# Editing an antibody Fv against a KTSC domain protein

The target was a KTSC domain-containing protein from Haladaptatus pallidirubidus.

Target sequence: MPNQQPISALESTPDEIRVNLGEWVRVQSSNIHRVSYSKFDQVLAIEFHGGREYWYRGVPESIWEGLLAASSKGGYHHQNIKWDFPYVQVRGP

Starting Fv, numbered sequentially along each chain: VH: EVQLVESGGGLVQPGGSLRLSCAASGYTITERGMNWVRQAPGKGLEWVGWIRPRSGLTTYAADFKRRFTFSLDTSKSTAYLQMNSLRAEDTAVYYCAKVAVVDEKGAEILDVWGQGTLVTVSS VL: DIQMTQSPSSLSASVGDRVTITCSASQDVYRFLNWYQQKPGKAPKVLIYFANRLQSGVPSRFSGSGSGTDFTLTISSLQPEDFATYYCQQDWGSPYTFGQGTKVEIK

All structures were predicted, and each effect came from comparing computed interface scores rather than from measurement.

## CDR-H2 and the light-chain contacts

The first candidate combined heavy R52N and light F32H. Heavy Arg52 had rested against target Asp84 and Phe85, and light Phe32 against target Ile17 and Arg57. The pair was predicted to bind far worse than the starting design, which remained the baseline. No reliable pose emerged, so neither edit could be singled out.

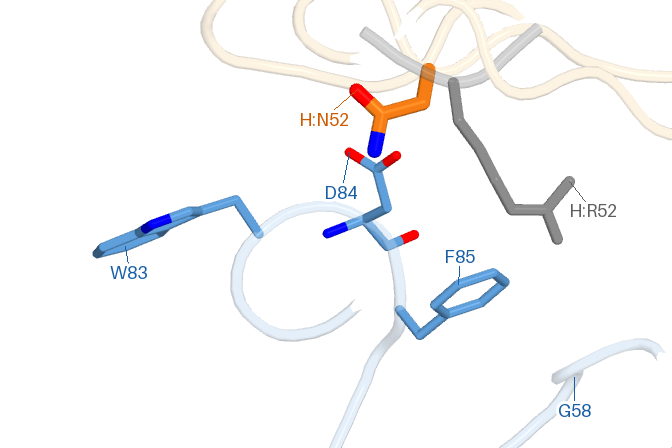
Heavy R52N, overlaid on the earlier pose near target Asp84 and Phe85, with the old side chain gray, the new one orange and target residues blue. Throughout, dashed lines are the polar contacts of just the one model drawn; some don't hold up in repeat predictions, and the text doesn't count them.

Light F32L came with light G93L, at a glycine that only grazed target Gln42. Predicted binding was essentially unchanged, and the baseline stayed. Light Leu32 kept target Arg57 but lost Ile17, light Leu93 reached target Asp41 and Gln42, and light Trp92 lost target Val43. The gains and losses may have cancelled.

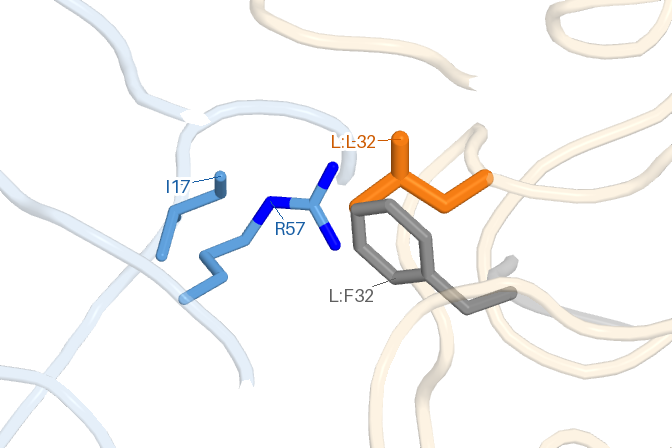
Light F32L beside target Ile17 and Arg57.

Next were heavy S55V and E104N. Heavy Ser55 touched target Asn80 and hydrogen-bonded to Asp84 through both backbone and side chain, while heavy Glu104 brushed target Val88. This candidate was inferior by the score. Heavy Val55 retained only the Asn80 contact, heavy Asn104 found no steady partner, and light Phe32 lost target Ile17. Valine has no hydroxyl, so the missing bonds were a plausible cause.

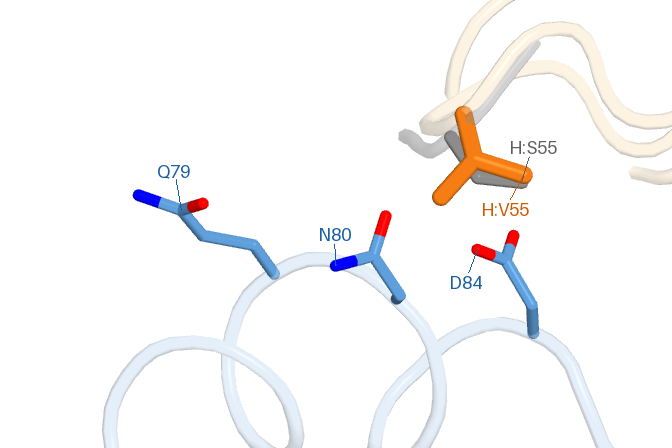
Heavy S55V with target Gln79, Asn80 and Asp84.

Heavy R52Y and L57F were tested with light Y96V. Besides heavy Arg52, these replaced heavy Leu57, which lay against target Pro60, Ile63 and Phe85, and light Tyr96, at the fringe of target Pro86. Predicted binding was sharply reduced, and the complex could not be placed with confidence. Two new rings in CDR-H2 may have crowded the surface.

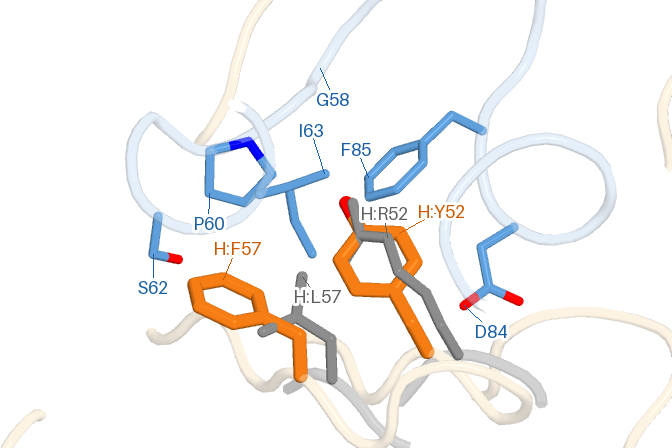
Heavy R52Y and L57F near target Pro60, Ile63, Asp84 and Phe85.

Heavy S55Y replaced the serine bonded to target Asp84, while heavy E108R reversed the charge of a residue touching target Pro86. Together they were expected to hurt badly. The pose was uncertain, leaving tyrosine's bulk and the charge reversal both as suspects.

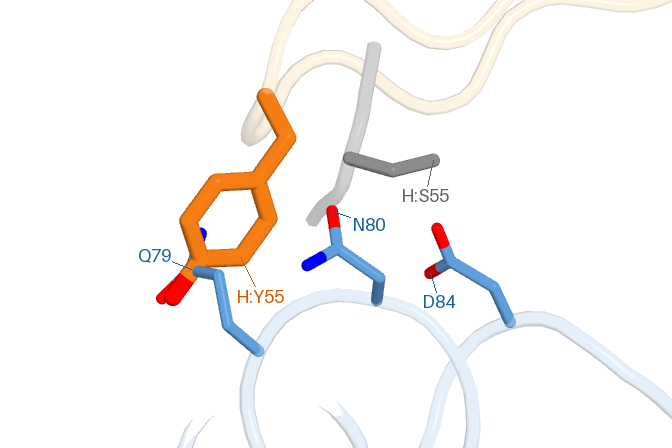
Heavy S55Y, overlaid on the earlier pose near target Gln79, Asn80 and Asp84.

Heavy L57K and light F32W changed the leucine on target Pro60, Ile63 and Phe85 and the ring on target Ile17 and Arg57. The candidate scored as far inferior and had no dependable pose. A charge would probably suit that nonpolar patch poorly, though the larger tryptophan could also have been responsible.

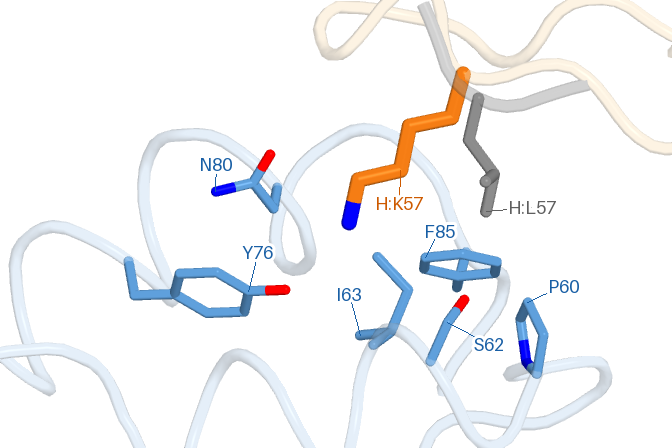
Heavy L57K, overlaid on the earlier pose near target Pro60, Ile63 and Phe85.

## The CDR3 loops and their neighbours

Heavy G106Q and light S94I altered two residues that bonded through their backbones, heavy Gly106 to target Arg57 and light Ser94 to target Gln42. This candidate was predicted to bind better and became the baseline. Both bonds survived, while heavy Gln106 added contact with target Pro86 and Tyr87, and light Ile94 with target Gly58 and Pro60. The larger side chains apparently covered unused surface, although their separate contributions were unknown.

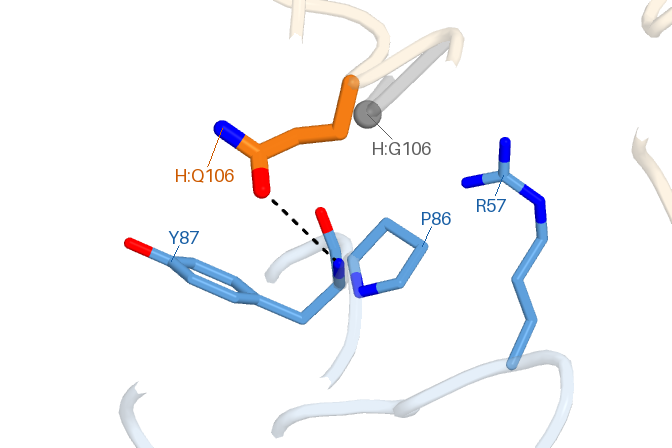
Heavy G106Q with target Arg57, Pro86 and Tyr87.

On that background came heavy L57P and light I94D, both at residues touching target Pro60. Predicted binding was greatly reduced, with no trustworthy pose. Proline could have distorted CDR-H2, and aspartate would have brought a charge to a spot where isoleucine made nonpolar contact.

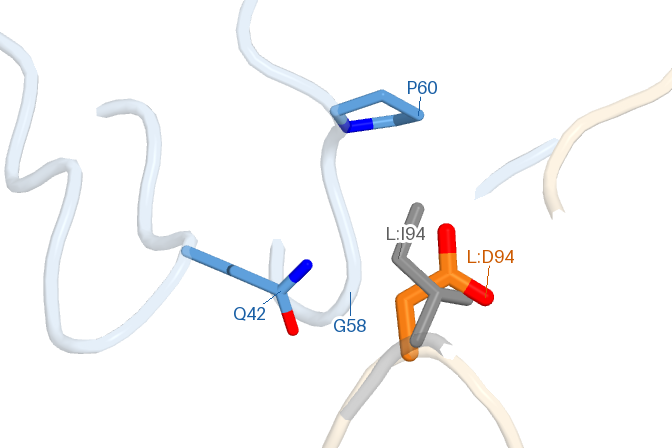
Light I94D near target Gln42, Gly58 and Pro60.

Light Q27L changed a residue now only skimming target Phe40, and light F32Y added a hydroxyl to the ring against target Ile17 and Arg57. The pair was predicted to bind much worse. No convincing complex was modelled. The hydroxyl may have fitted poorly, but it was never tested alone.

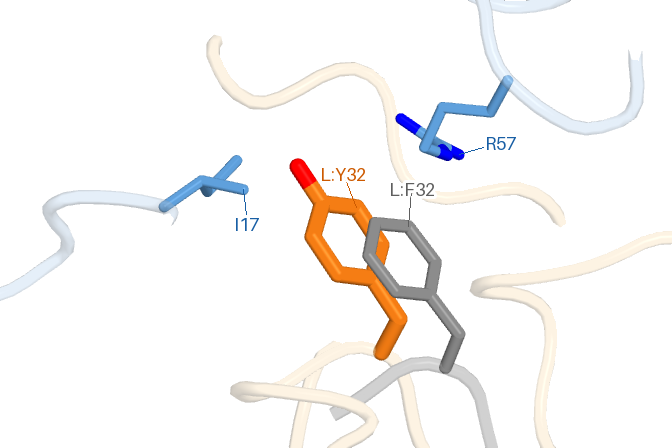
Light F32Y beside target Ile17 and Arg57.

Light F32V shrank the same ring, alongside light D91L. Light Asp91 had held target Arg57 with a salt bridge and a backbone hydrogen bond. These edits were expected to hurt. The pose shifted: light Val32 lost target Ile17, light Leu91 hardly reached Arg57, and heavy Lys105 picked up target Trp83. Removing the charge partner of Arg57 probably contributed.

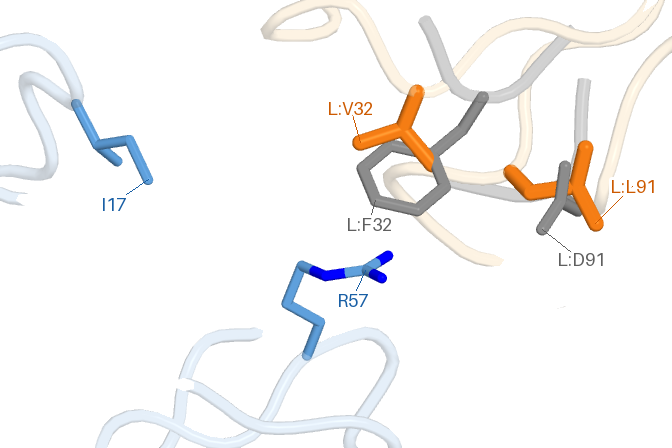
Light F32V and D91L with target Ile17 and Arg57.

Heavy S55G, at the serine bonded to target Asp84, was combined with light F50W and W92M. Light Phe50 had no steady contact, whereas light Trp92 spread across target Ile17, Val19, Val43 and Arg57. The result was inferior by the score. Light Met92 kept only Ile17, and light Trp50 just grazed target Asp15. Heavy Gly55 traded its former contacts for a backbone-to-backbone bond with target Gln79. Losing either the broad indole ring or the serine hydroxyl could explain the drop.

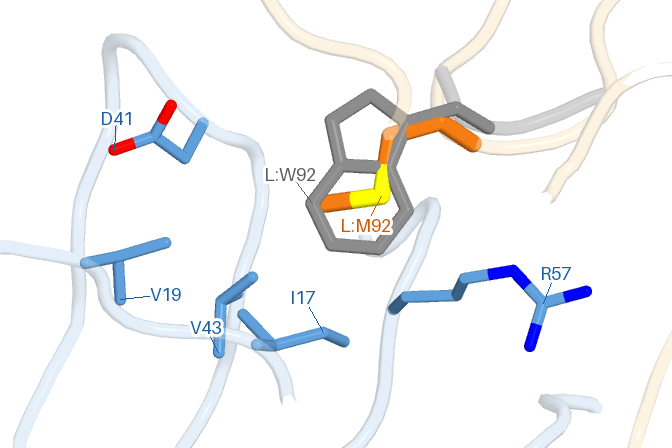
Light W92M among target Ile17, Val19, Val43 and Arg57.

Heavy S55T and light R31K were conservative edits to that same serine and to an arginine that now formed a salt bridge with target Asp15. Predicted binding was reduced. Heavy Thr55 kept target Asn80 and its side-chain bond to Asp84 but lost the backbone bond. Light Lys31 made no lasting contact, though light Trp92 gained a backbone bond to target Arg57. Geometry seemed to matter beyond simply keeping a hydroxyl or a charge.

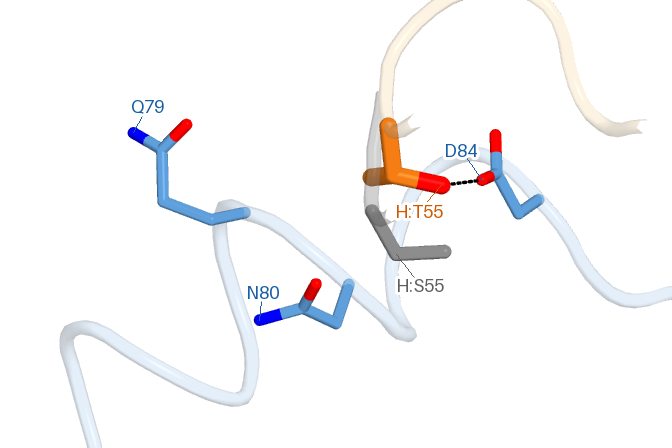
Heavy S55T with target Gln79, Asn80 and Asp84.

Heavy V101I and E104Y, at positions without steady target contact, were joined by light G93V, at the glycine skirting target Gln42. This candidate was superior by the score and became the baseline. Light Val93 settled against target Asp41 and Gln42, and light Trp92 gained Asp41, while light Ile94 lost target Gly58. Neither heavy edit made steady contact. Filling space at light 93 was the visible gain, but leucine had made the same contacts in a neutral candidate, so the heavy edits may have mattered too.

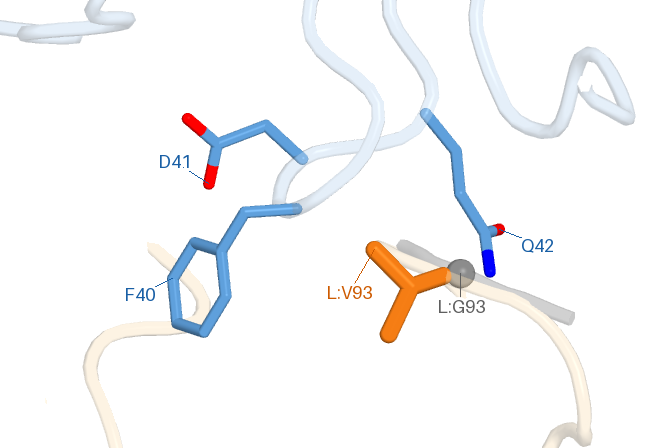
Light G93V beside target Phe40, Asp41 and Gln42.

## CDR-H3 and the surrounding loops

Heavy L57V and K105R were tried with light F50R. Heavy Leu57 covered target Pro60, Ile63 and Phe85, heavy Lys105 lay along target Tyr87 with a backbone-to-backbone bond, and light Phe50 had no steady partner. Predicted binding was about the same, so the baseline stood. Heavy Arg105 kept Tyr87 and added target Trp83 and a bond to the backbone of Lys82. Light Ile94 gained packing with target Gln42, and light Arg50 brushed target Thr13. However, heavy Val57 kept only Ile63, and light Asp91 lost its salt bridge, plausibly offsetting those gains.

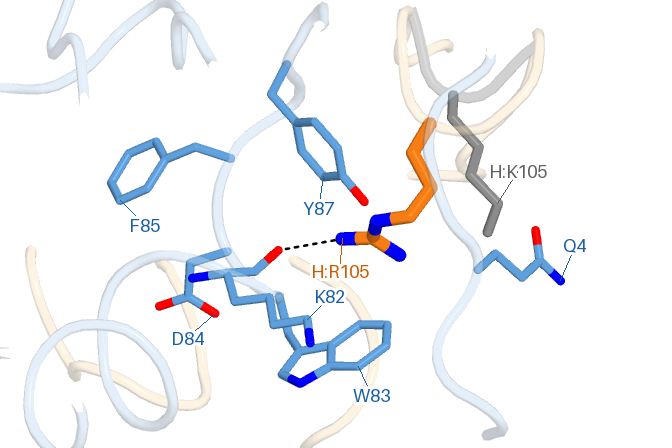
Heavy K105R near target Lys82, Trp83 and Tyr87.

Heavy R54I and light Y30L followed. Heavy Arg54 touched target Trp83 and bonded through its backbone to Asp84. Light Tyr30 touched target Glu16 and Ile17 and bonded to the backbone of Arg18. The candidate was predicted to bind worse. Heavy Ile54 preserved the arginine's contacts, but light Leu30 kept only Ile17, and light Trp92 lost that residue. This suggested that losing the tyrosine was the larger cost.

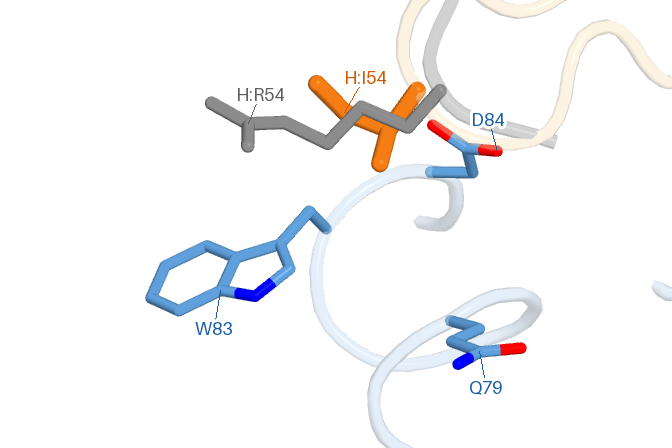
Heavy R54I with target Gln79, Trp83 and Asp84.

Heavy Q106R was combined with light W92F and I94T. In this baseline, heavy Gln106 bonded to target Arg57 and touched Val88, light Trp92 covered target Ile17, Val19, Asp41, Val43 and Arg57, and light Ile94 bonded to target Gln42. The score rated this candidate far inferior. The backbone bonds persisted, but heavy Arg106 lost Val88, and light Phe92 kept only Asp41 and Arg57. An extra bond from light Thr94 to Gln42 and contact between light Tyr30 and target Arg18 did not compensate. As with methionine, the smaller residue at light 92 left nonpolar surface uncovered, a likely part of the loss.

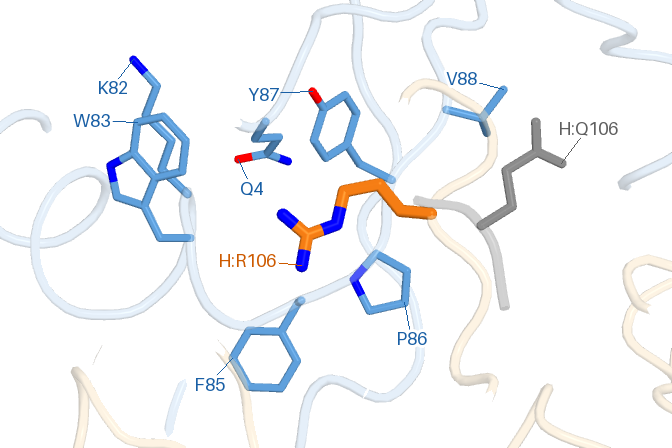
Heavy Q106R near target Pro86, Tyr87 and Val88.

Heavy D103G and K105F replaced an aspartate with no steady contact and the lysine lying along target Tyr87. They were expected to help and were kept. The pose shifted, and heavy Phe105 left Tyr87 for target Asp15, Ile17 and Val88. Heavy Tyr104 now met target Val88 and bonded to the backbone of Gln89, heavy Gln106 regained target Pro86, and light Tyr30 lost target Glu16. Heavy Gly103 stayed out of contact, but its flexibility may have let the loop seat both rings.

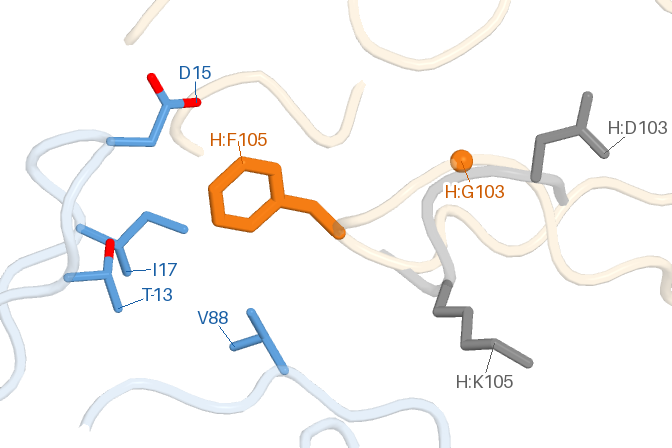
Heavy K105F and D103G near target Asp15, Ile17 and Val88, with the old binder overlaid on the new pose.

## The whole interface

That candidate was the best overall, predicted to bind far better than the start and with a confidently modelled interface. It carried heavy V101I, D103G, E104Y, K105F and G106Q, plus light G93V and S94I.

Final sequence: VH: EVQLVESGGGLVQPGGSLRLSCAASGYTITERGMNWVRQAPGKGLEWVGWIRPRSGLTTYAADFKRRFTFSLDTSKSTAYLQMNSLRAEDTAVYYCAKVAIVGYFQAEILDVWGQGTLVTVSS VL: DIQMTQSPSSLSASVGDRVTITCSASQDVYRFLNWYQQKPGKAPKVLIYFANRLQSGVPSRFSGSGSGTDFTLTISSLQPEDFATYYCQQDWVIPYTFGQGTKVEIK

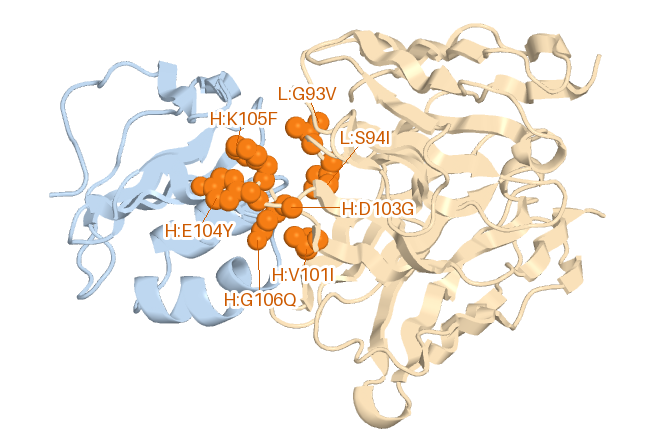
The final complex, with the target pale blue, the binder pale orange and side chains that differ from the start as orange spheres.

Although no edit was tested alone, the predictions favored broad aromatic coverage around target Ile17, Val19, Val43 and Arg57, supplied by light Trp92, Phe32 and Tyr30. Light Asp91 and Arg31 provided charge partners for target Arg57 and Asp15. On the heavy chain, they favored a small hydroxyl at 55 for target Asp84, arginine at 52, and an aliphatic residue at 57 for the patch around target Ile63.

The modelled gains came with added coverage from the CDR3 loops: aromatics at heavy 104 and 105 near target Val88, glutamine at heavy 106, and branched nonpolar residues at light 93 and 94, with the backbone bonds to target Arg57 and Gln42 intact. The predictions argued against shrinking light Trp92 or Tyr30, replacing heavy Ser55 or Arg52, putting polar or larger rings at light 32, and placing charges at heavy 57 or light 94.